# Side-chain changes in a nanobody designed against FabG

The target is the 3-oxoacyl-(acyl-carrier-protein) reductase FabG from the Bacteroidota/Chlorobiota group.

Target sequence: MNVININLGGTFRAIRSVLPFMYKKGFGRIINFSSIVAQKGVIGTSAYAASKSALWGMTKAIAAENAQKGITINNINLGYMNAGMTLNEVPENLREEIIKQNPSKKLGDLENVYKTVKYLMDTEYINGTSIDLNGGLL

Starting nanobody, numbered sequentially along the chain: QVQLQESGGGLVQAGGSLRLSCAASGSNFSEMIAGWYRQAPGKQREFVAISIGTWGGEAGSVKGRFTISRDNAKNTVYLQMNSLEPEDTAVYYCNVLQGPFSYWGQGTQVTVSA

Computed backbone of the complex, before any changes:
């Protein structure tokens, strides 16, 4: 599948390139993202679920392999955000439906992404996990 | 240690544009999560924009007018501010997260006159 290969392959290459540096420092924080909104628009719930599952498996393995090296690796799975990509890539007629279908009945605030990133950066005992930041969307 | 230097603020008339810069020194910028906050006198600090790797975005209150971008080769994050309104008057702060640490710049004043 193109979505799985692109997301996993790109994320894995980025991780591989930074790990030697983190080994030298004895410290690292890797945070991977998936999103229901891509540059081509909404990728659908099945593609979103597949992307999260592939990222989750890779993340668990890398977390276990590097746990004693001061490195944590975690995922943030983004739903619909009140941000430029969602607002620019999702047609207006779909935005109302997206909001109605979201359990929170609103788009996510980007400050919540910042807070979640800081939380993962600060919390060393969180390692190998995935956080759904999507207002209760599946 | 990461040190941040903001620039690009100033006085501008409503409808005008400014571009803020935040240059980071002392570390590899590609490892940093960067953002912009603002604080008007007597108000709480307000989130404006975030840049994470190749991903980023702006708060809904400034959507369509402000754009965050970064240049990893220059260790710099930018905030392009268009269609400025008097309500955008504030001190703008750059914030960078690296490892367990959060770094703040000293701020740059943006004043938008009617």
């Amino acid at each position: 599948m193109n979505v799985i290969n692109i997301n996993l392959g790109g994320t894995f290459r980025a991780i591989r390139s930074v790990l030697p540096f983190m080994y030298k420092k004895g410290f690292g924080r890797i945070i991977n993202f998936s999103s229901i909104v891509a540059q081509k628009g909404v990728i659908g719930t099945s593609a979103y679920a597949a992307s999260k599952s592939a990222l989750w498996g890779m993340t668990k393995a890398i977390a276990a392999e590097n746990a004693q090296k001061g490195i944590t690796i975690n995922n943030i799975n983004l739903g619909y955000m009140n941000a430029g990509m969602t607002l620019n890539e999702v047609p207006e007629n779909l935005r109302e439906e997206i909001i109605k279908q979201n359990p929170s009945k609103k788009l996510g605030d980007l400050e919540n992404v910042y807070k979640t990133v800081k939380y993962l950066m600060d919390t060393e005992y969180i390692n190998g996990t995935s956080i759904d930041l999507n207002g209760g969307l599946l | 240690q990461v040190q941040l230097q903001e620039s690009g603020g100033g006085l501008v008339q409503a409808g005008g544009s400014l571009r803020l810069s935040c240059a980071a020194s002392g570390s590899n910028f590609s490892e940093m999560i960067a953002g912009w906050y603002r604080q008007a006198p007597g108000k709480q600090r307000e989130f404006v924009a975030i840049s994470i790797g190749t991903w980023g975005g702006e708060a809904g209150s400034v959507k369509g007018r402000f754009t965050i971008s970064r240049d990893n080769a220059k260790n710099t994050v930018y905030l392009q501010m268009n269609s400025l309104e008097p309500e955008d008057t504030a001190v703008y702060y750059c914030n960078v997260l690296q490892g367990p640490f959060s770094y703040w710049g000293q701020g740059t004043q943006v004043t938008v006159s009617a």

All structures are computed, and every binding outcome is a prediction drawn from them rather than a measurement.

## The CDR loops around target Leu110 and Tyr114

With binder tryptophan 55 changed to phenylalanine and glutamine 98 to serine, binding probably deteriorates relative to the starting design, the initial reference. Trp55 rests against target Leu110 and Val113, whereas Gln98 has no stable partner. A smaller ring may cover that nonpolar patch less well, but the variant cannot be placed reliably.

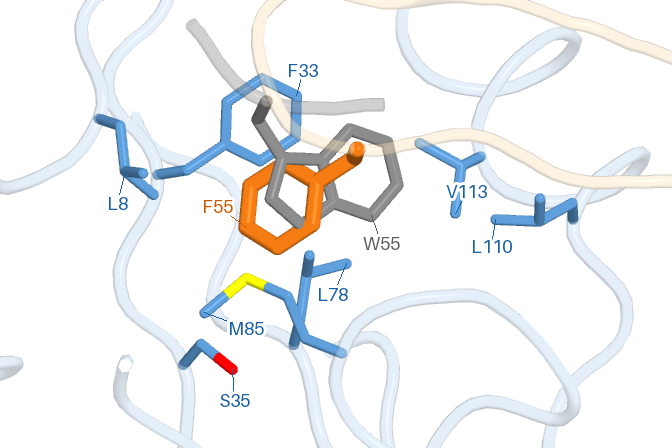
Tryptophan 55 to phenylalanine near target Phe33, Leu110 and Val113, with the old side chain gray, the new one orange and target residues blue. Only one of the repeated predictions is pictured each time, with dashes for its possible hydrogen bonds; the text goes by what most predictions agree on, which may be fewer bonds.

The next step changes glutamate 31 to tyrosine, glutamate 58 to methionine and asparagine 95 to lysine. The predicted outcome is a decline. Of these binder residues, only Asn95 makes a firm contact, a hydrogen bond to target Tyr114. A long, charged lysine may not reproduce it, although the new geometry is uncertain.

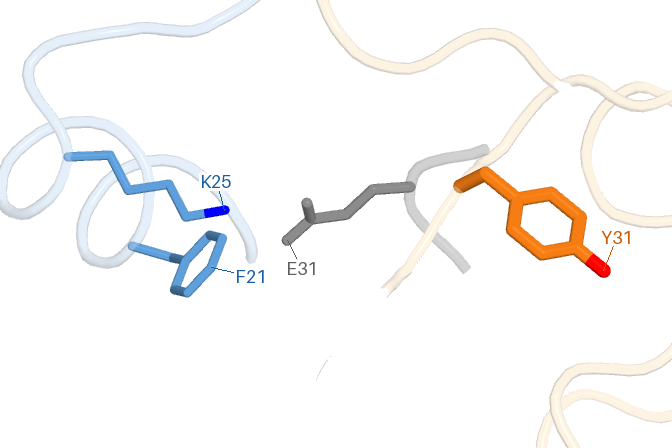
Glutamate 31 to tyrosine, overlaid on the reference pose beside target Phe21 and Lys25.

The mutant combining tryptophan 55 to leucine with glycine 99 to isoleucine should bind less avidly than the reference. Gly99 only grazes target Phe27 and Met121. No dependable arrangement emerges, but a second decline involving binder Trp55 suggests that its broad ring matters.

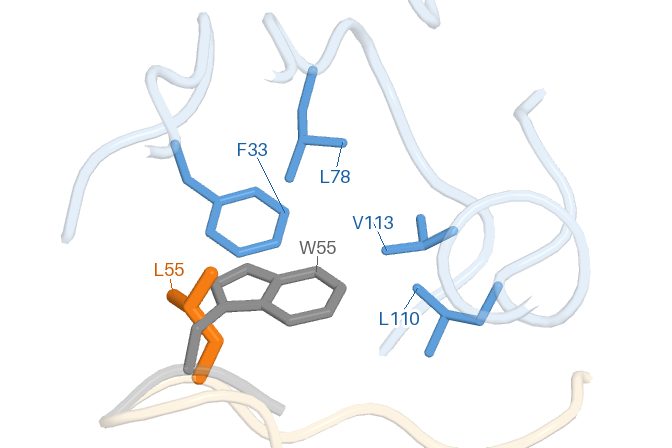
Tryptophan 55 to leucine, overlaid on the reference pose near target Leu110 and Val113.

For the variant with glycine 53 to alanine, glutamate 58 to tyrosine and glutamine 98 to glutamate, binding probably weakens. Glu58 brushes target Asn82, Ala83 and Leu110, and the other two lack steady partners. These sparse contacts do not explain the result.

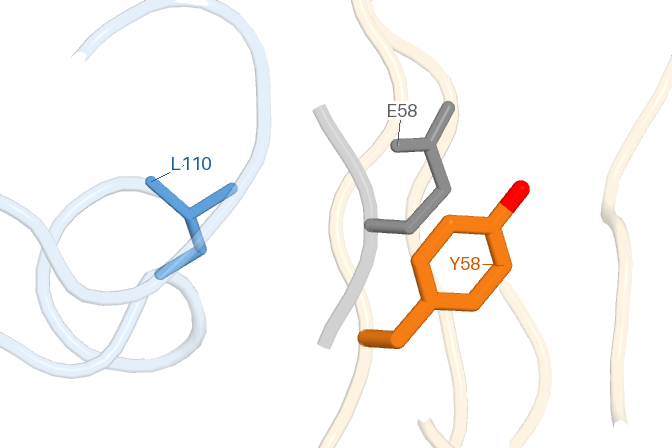
Glutamate 58 to tyrosine beside target Leu110.

## The target helix from Tyr114 to Asp122

Two changes are made to the starting binder: isoleucine 52 to valine and leucine 97 to phenylalanine. The predicted outcome is a large improvement, and this variant becomes the reference. Position 52 exchanges glancing contacts with target Phe33, Val113 and Val117 for packing against Ile6. Where Leu97 lies on target Tyr114 and Lys118, Phe97 spans Lys118, Met121 and Asp122, plausibly because a flat ring suits methionine and the lysine's hydrocarbon stem.

The binder also shifts. Its Gly35 backbone hydrogen-bonds to target Tyr114, its Phe47 meets the same ring, and its Tyr37 reaches target Glu111, while its Trp55 leaves target Leu110. Neither change can be credited alone.

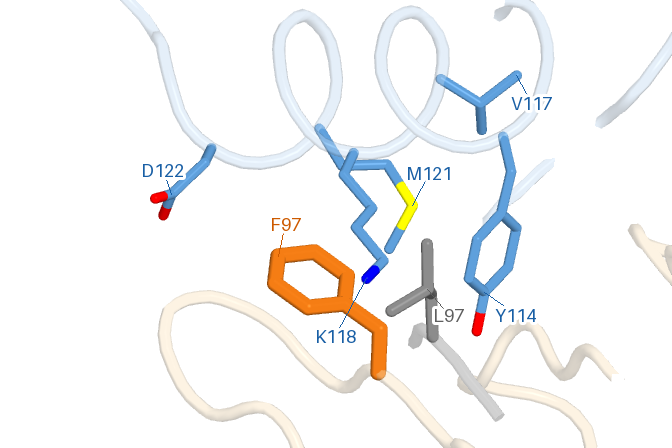
Leucine 97 to phenylalanine among target Tyr114, Lys118, Met121 and Asp122.

The mutant with glutamate 31 to glutamine and glycine 35 to leucine should bind far less avidly than this reference. Glu31 only skims target Ile4, but Gly35 holds target Tyr114 through its backbone. Leucine may obstruct that close approach, though the variant's placement is unresolved.

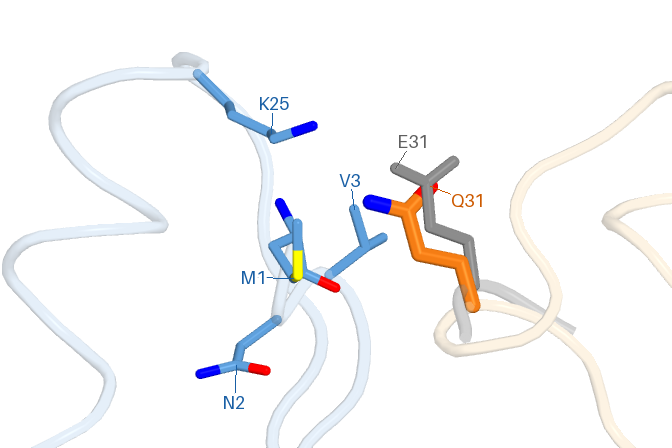
Glutamate 31 to glutamine near target Asn2, Val3 and Lys25.

When glutamate 31 to glutamine is paired with phenylalanine 97 to glutamate, binding probably deteriorates sharply. Position 31 stays peripheral. Glu97 lies against target Tyr114 and forms a salt bridge with Lys118, but gives up Met121 and Asp122, and binder Ile50 loses target Val113. The charge pair appears a poor substitute for aromatic packing.

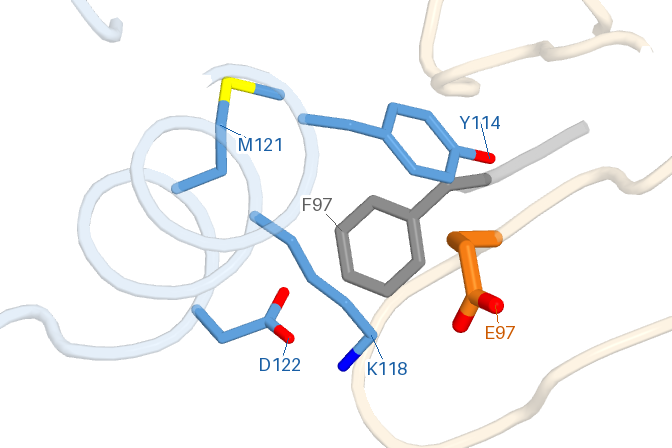
Phenylalanine 97 to glutamate beside target Tyr114, Lys118 and Met121.

Alanine 34 is changed to methionine and glutamate 58 to phenylalanine. The computed outcome is a steep decline, with no trustworthy pose. In the reference, Ala34 lightly touches target Tyr114, and Glu58 shares a main-chain hydrogen bond with target Gly84. Added bulk could disturb either site.

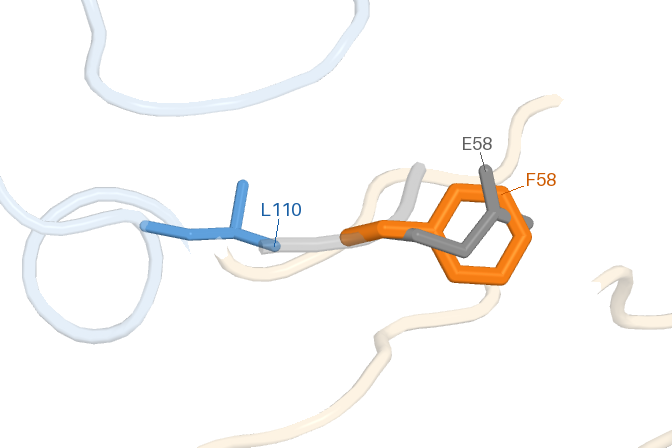
Glutamate 58 to phenylalanine, overlaid on the reference pose beside target Leu110.

The mutant with isoleucine 33 to serine and phenylalanine 97 to tyrosine should bind about as well as the reference, which is retained. Position 33 trades packing against target Tyr114, Val117, Lys118 and Met121 for a backbone hydrogen bond to Tyr114. Tyr97 keeps the phenylalanine's contacts and adds a hydrogen bond to target Asp122. Binder Trp55 gains target Leu78, while binder Gly35 loses its hydrogen bond and Val52 its hold on target Ile6. Gains and losses seem to cancel.

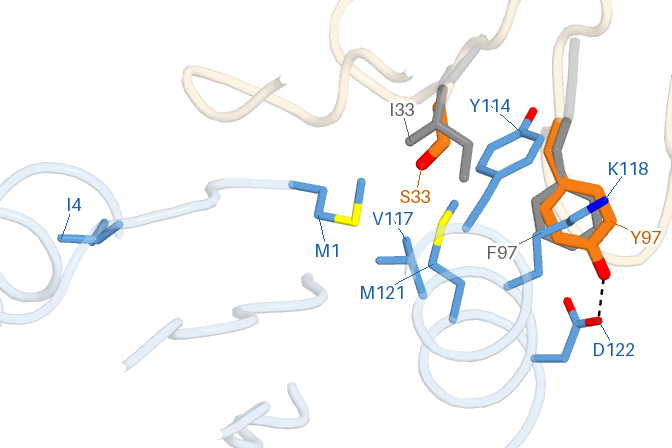
Isoleucine 33 to serine and phenylalanine 97 to tyrosine, with target Tyr114, Met121 and Asp122.

For the variant with phenylalanine 97 to leucine and proline 100 to glycine, binding probably falls markedly. Pro100 hardly engages target Asp122, so losing the ring over target Lys118 and Met121 is the likelier cause, though no reliable complex confirms this.

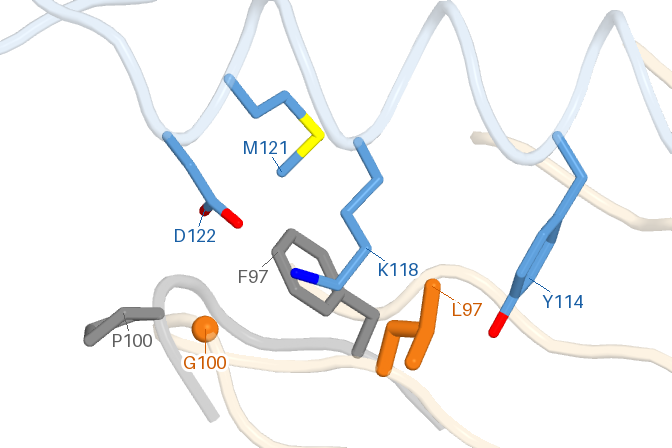
Phenylalanine 97 to leucine and proline 100 to glycine near target Lys118, Met121 and Asp122.

Another step changes glutamate 31 to histidine, isoleucine 33 to tryptophan and glycine 57 to valine. The prediction is a large decline, with the binder's position uncertain. Glu31 and Gly57 make only marginal contacts, whereas Ile33 already nestles against the target helix, where tryptophan may be too large.

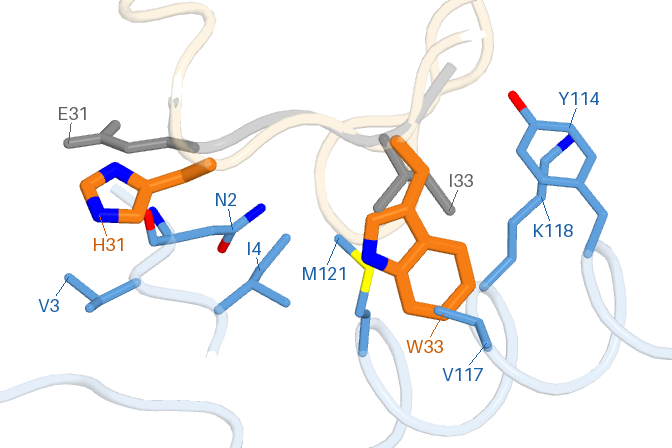
Isoleucine 33 to tryptophan and glutamate 31 to histidine, overlaid on the reference pose near target Ile4, Tyr114 and Met121.

## The flanking loops at target Phe27 and Gly84

The mutant with glycine 99 to valine and proline 100 to glycine should bind more avidly than the reference, and replaces it. Both original residues merely brush target Asp122. Val99 now fits against target Phe27 and Met121, and the Gly100 backbone hydrogen-bonds to target Asp122, although binder Trp55 loses target Val113. Valine supplies nonpolar surface, while glycine offers flexibility and an amide hydrogen that proline lacks, so both may contribute.

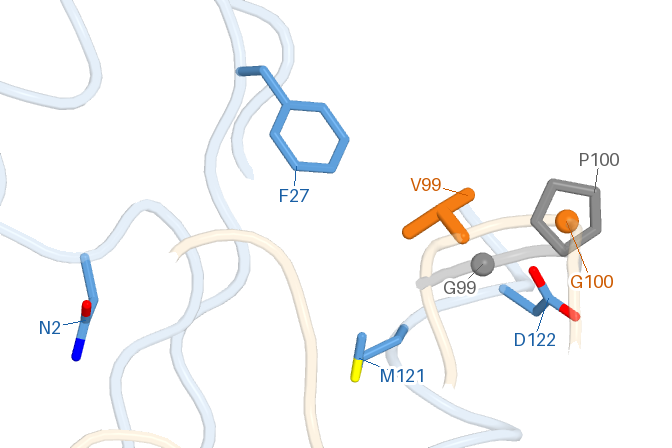
Glycine 99 to valine and proline 100 to glycine, with target Phe27, Met121 and Asp122.

With glycine 35 changed to valine, glycine 57 to tyrosine and asparagine 95 to valine, binding probably deteriorates greatly. Gly57 scarcely meets target Leu110, but Gly35 and Asn95 both hydrogen-bond to target Tyr114, and Asn95 also to target Lys118. The variant has no credible pose; branched, nonpolar valines may disrupt this polar network.

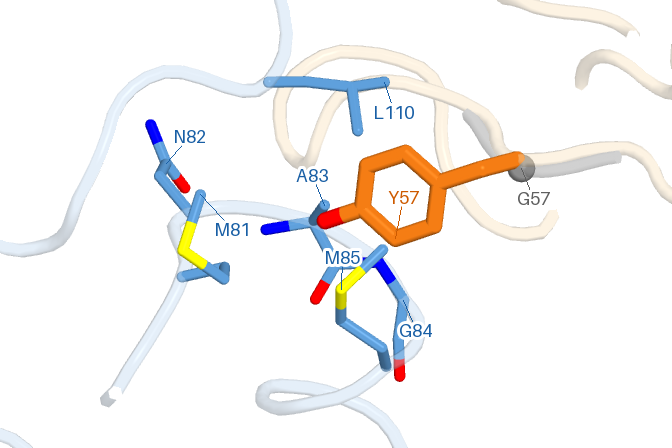
Glycine 57 to tyrosine, overlaid on the reference pose near target Gly84, Met85 and Leu110.

Glycine 57 is changed to tryptophan, alanine 59 to threonine and phenylalanine 97 to tyrosine. Predicted binding is essentially unchanged, and the reference stands. Trp57 gains packing with target Phe33, Met85 and Leu110, position 59 remains marginal, and Tyr97 again hydrogen-bonds to target Asp122. Binder Asn95 loses its bond to target Lys118, which may offset these additions.

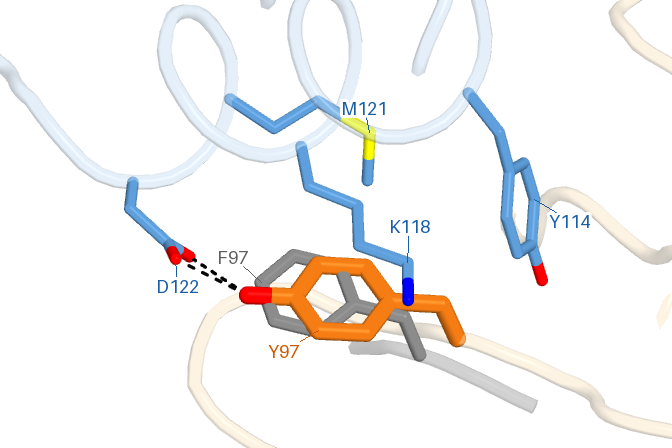
Phenylalanine 97 to tyrosine beside target Lys118, Met121 and Asp122.

The mutant with glutamate 31 to phenylalanine, glycine 57 to aspartate and phenylalanine 101 to serine should bind more avidly, and becomes the reference. Position 31 surrenders a salt bridge to target Lys25 but extends its packing from target Val3 to Lys25 and Phe27. Asp57 settles against target Gly84 and Met85 and hydrogen-bonds to their backbone, a natural role for a short carboxylate.

Position 101 has no lasting contact before or after. Binder Ile33, Val52 and Trp55 gain target Ile4, Val117 and Ile6, respectively, so the benefit may be spread across the interface.

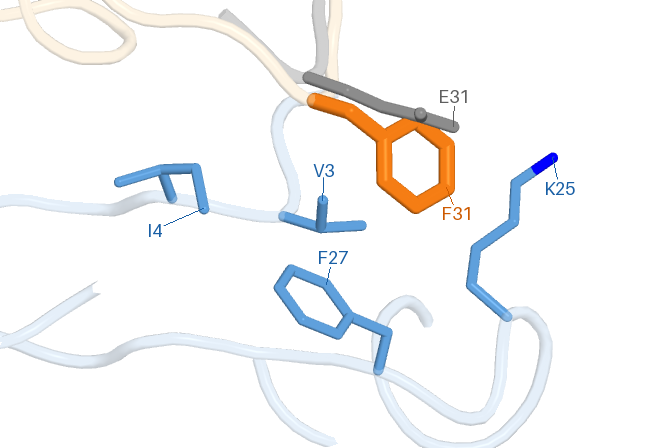
Glutamate 31 to phenylalanine among target Val3, Lys25 and Phe27.

For the variant returning aspartate 57 to glycine, phenylalanine 97 to leucine and valine 99 to glycine, binding probably worsens substantially. The bonds from position 57 to target Gly84 and Met85 vanish, Leu97 exchanges target Asp122 for Tyr114, and Gly99 loses target Phe27. The binder moves, separating its Phe31 from target Val3 and its Ile50 from target Val113, and breaking its Gly35 bond to target Tyr114.

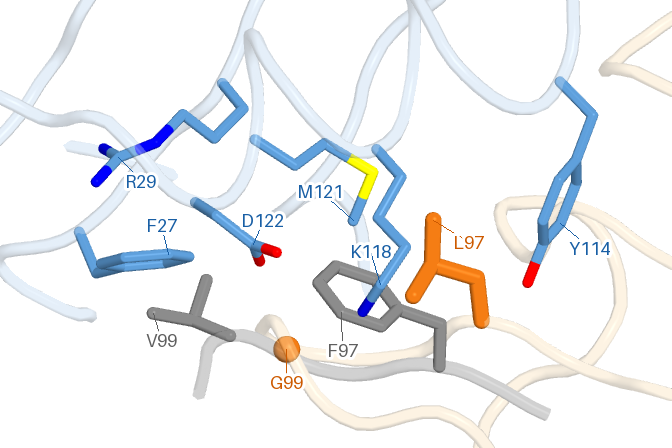
Phenylalanine 97 to leucine and valine 99 to glycine near target Phe27, Lys118 and Met121.

Aspartate 57 and valine 99 are each changed to glycine, with Phe97 kept. The predicted outcome is again a large decline. Both glycines make only faint contacts, while binder Ile33 loses target Ile4 and binder Phe97 loses target Met121. The ring apparently cannot compensate for this pair, whose separate contributions remain unknown.

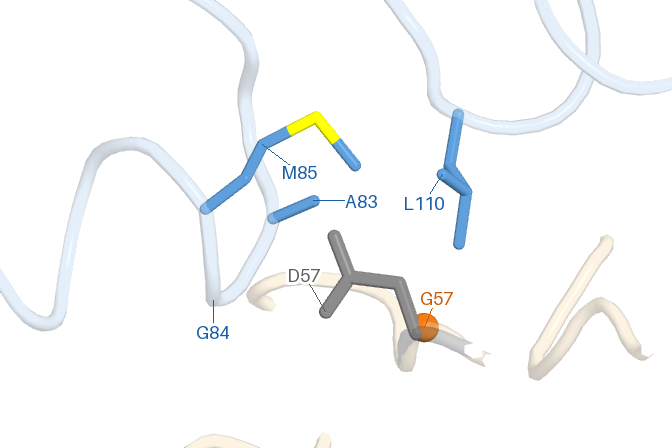
Aspartate 57 to glycine beside target Gly84, Met85 and Leu110.

The mutant with tryptophan 55 to tyrosine and asparagine 95 to tyrosine should bind much less avidly than the reference. Trp55 covers target Ile6, Leu8, Phe33 and Met85, whereas Tyr55 only grazes Met85. Tyr95 keeps none of the asparagine's contacts with target Tyr114. The binder shifts and its CDR1 loosens, consistent with disturbing both a hydrophobic anchor and a polar one.

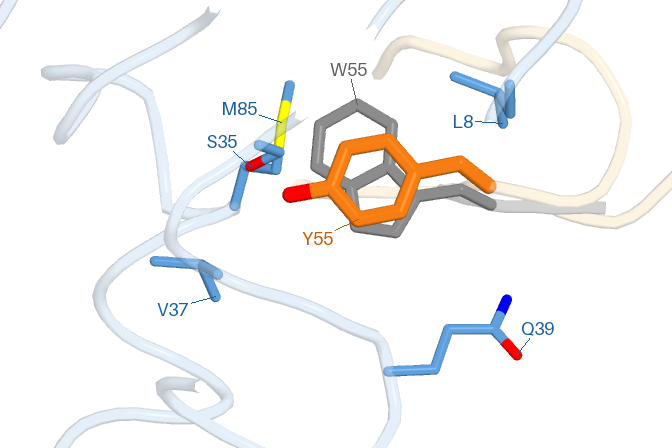
Tryptophan 55 to tyrosine near target Leu8 and Met85, with the reference binder overlaid on the new pose.

## The interface as a whole

The best design carries Phe31, Val52, Asp57, Phe97, Val99, Gly100 and Ser101. Its interface is modelled with confidence, and it is predicted to bind far better than the starting nanobody.

Its sequence: QVQLQESGGGLVQAGGSLRLSCAASGSNFSFMIAGWYRQAPGKQREFVAISVGTWGDEAGSVKGRFTISRDNAKNTVYLQMNSLEPEDTAVYYCNVFQVGSSYWGQGTQVTVSA

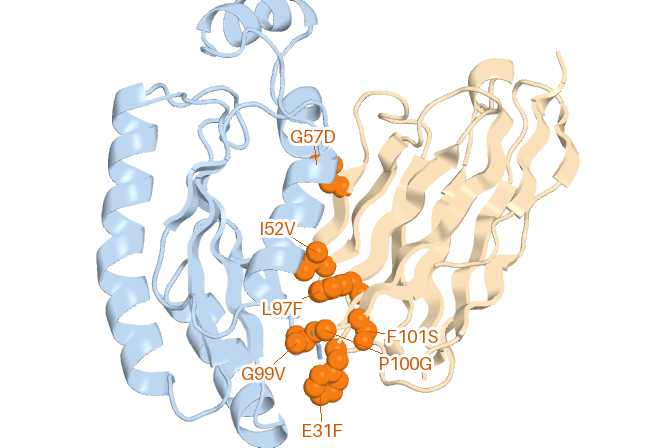
The whole complex, with the target pale blue, the binder pale orange and side chains that differ from the start as orange spheres.

The predictions favor a binder that surrounds target Tyr114, with hydrogen bonds from binder Gly35 and Asn95 and nonpolar packing from binder Ile33, Phe47 and Ile50. Farther along the helix, they favor phenylalanine or tyrosine at binder position 97, over target Lys118, Met121 and Asp122.

On one flank, the preferred binder sets hydrophobic Phe31 and Val99 against target Phe27, with a flexible Gly100 offering its backbone to target Asp122. On the other, it keeps Trp55 against the target's nonpolar strand residues and uses Asp57 to bond to the backbone of target Gly84 and Met85.

The predictions disfavor designs with bulk at binder position 35, tryptophan at 33, smaller residues at 55, large hydrophobic residues at 58, replacements for Asn95, or leucine or glutamate at 97. Because every step combines changes, each of these positional preferences is an inference.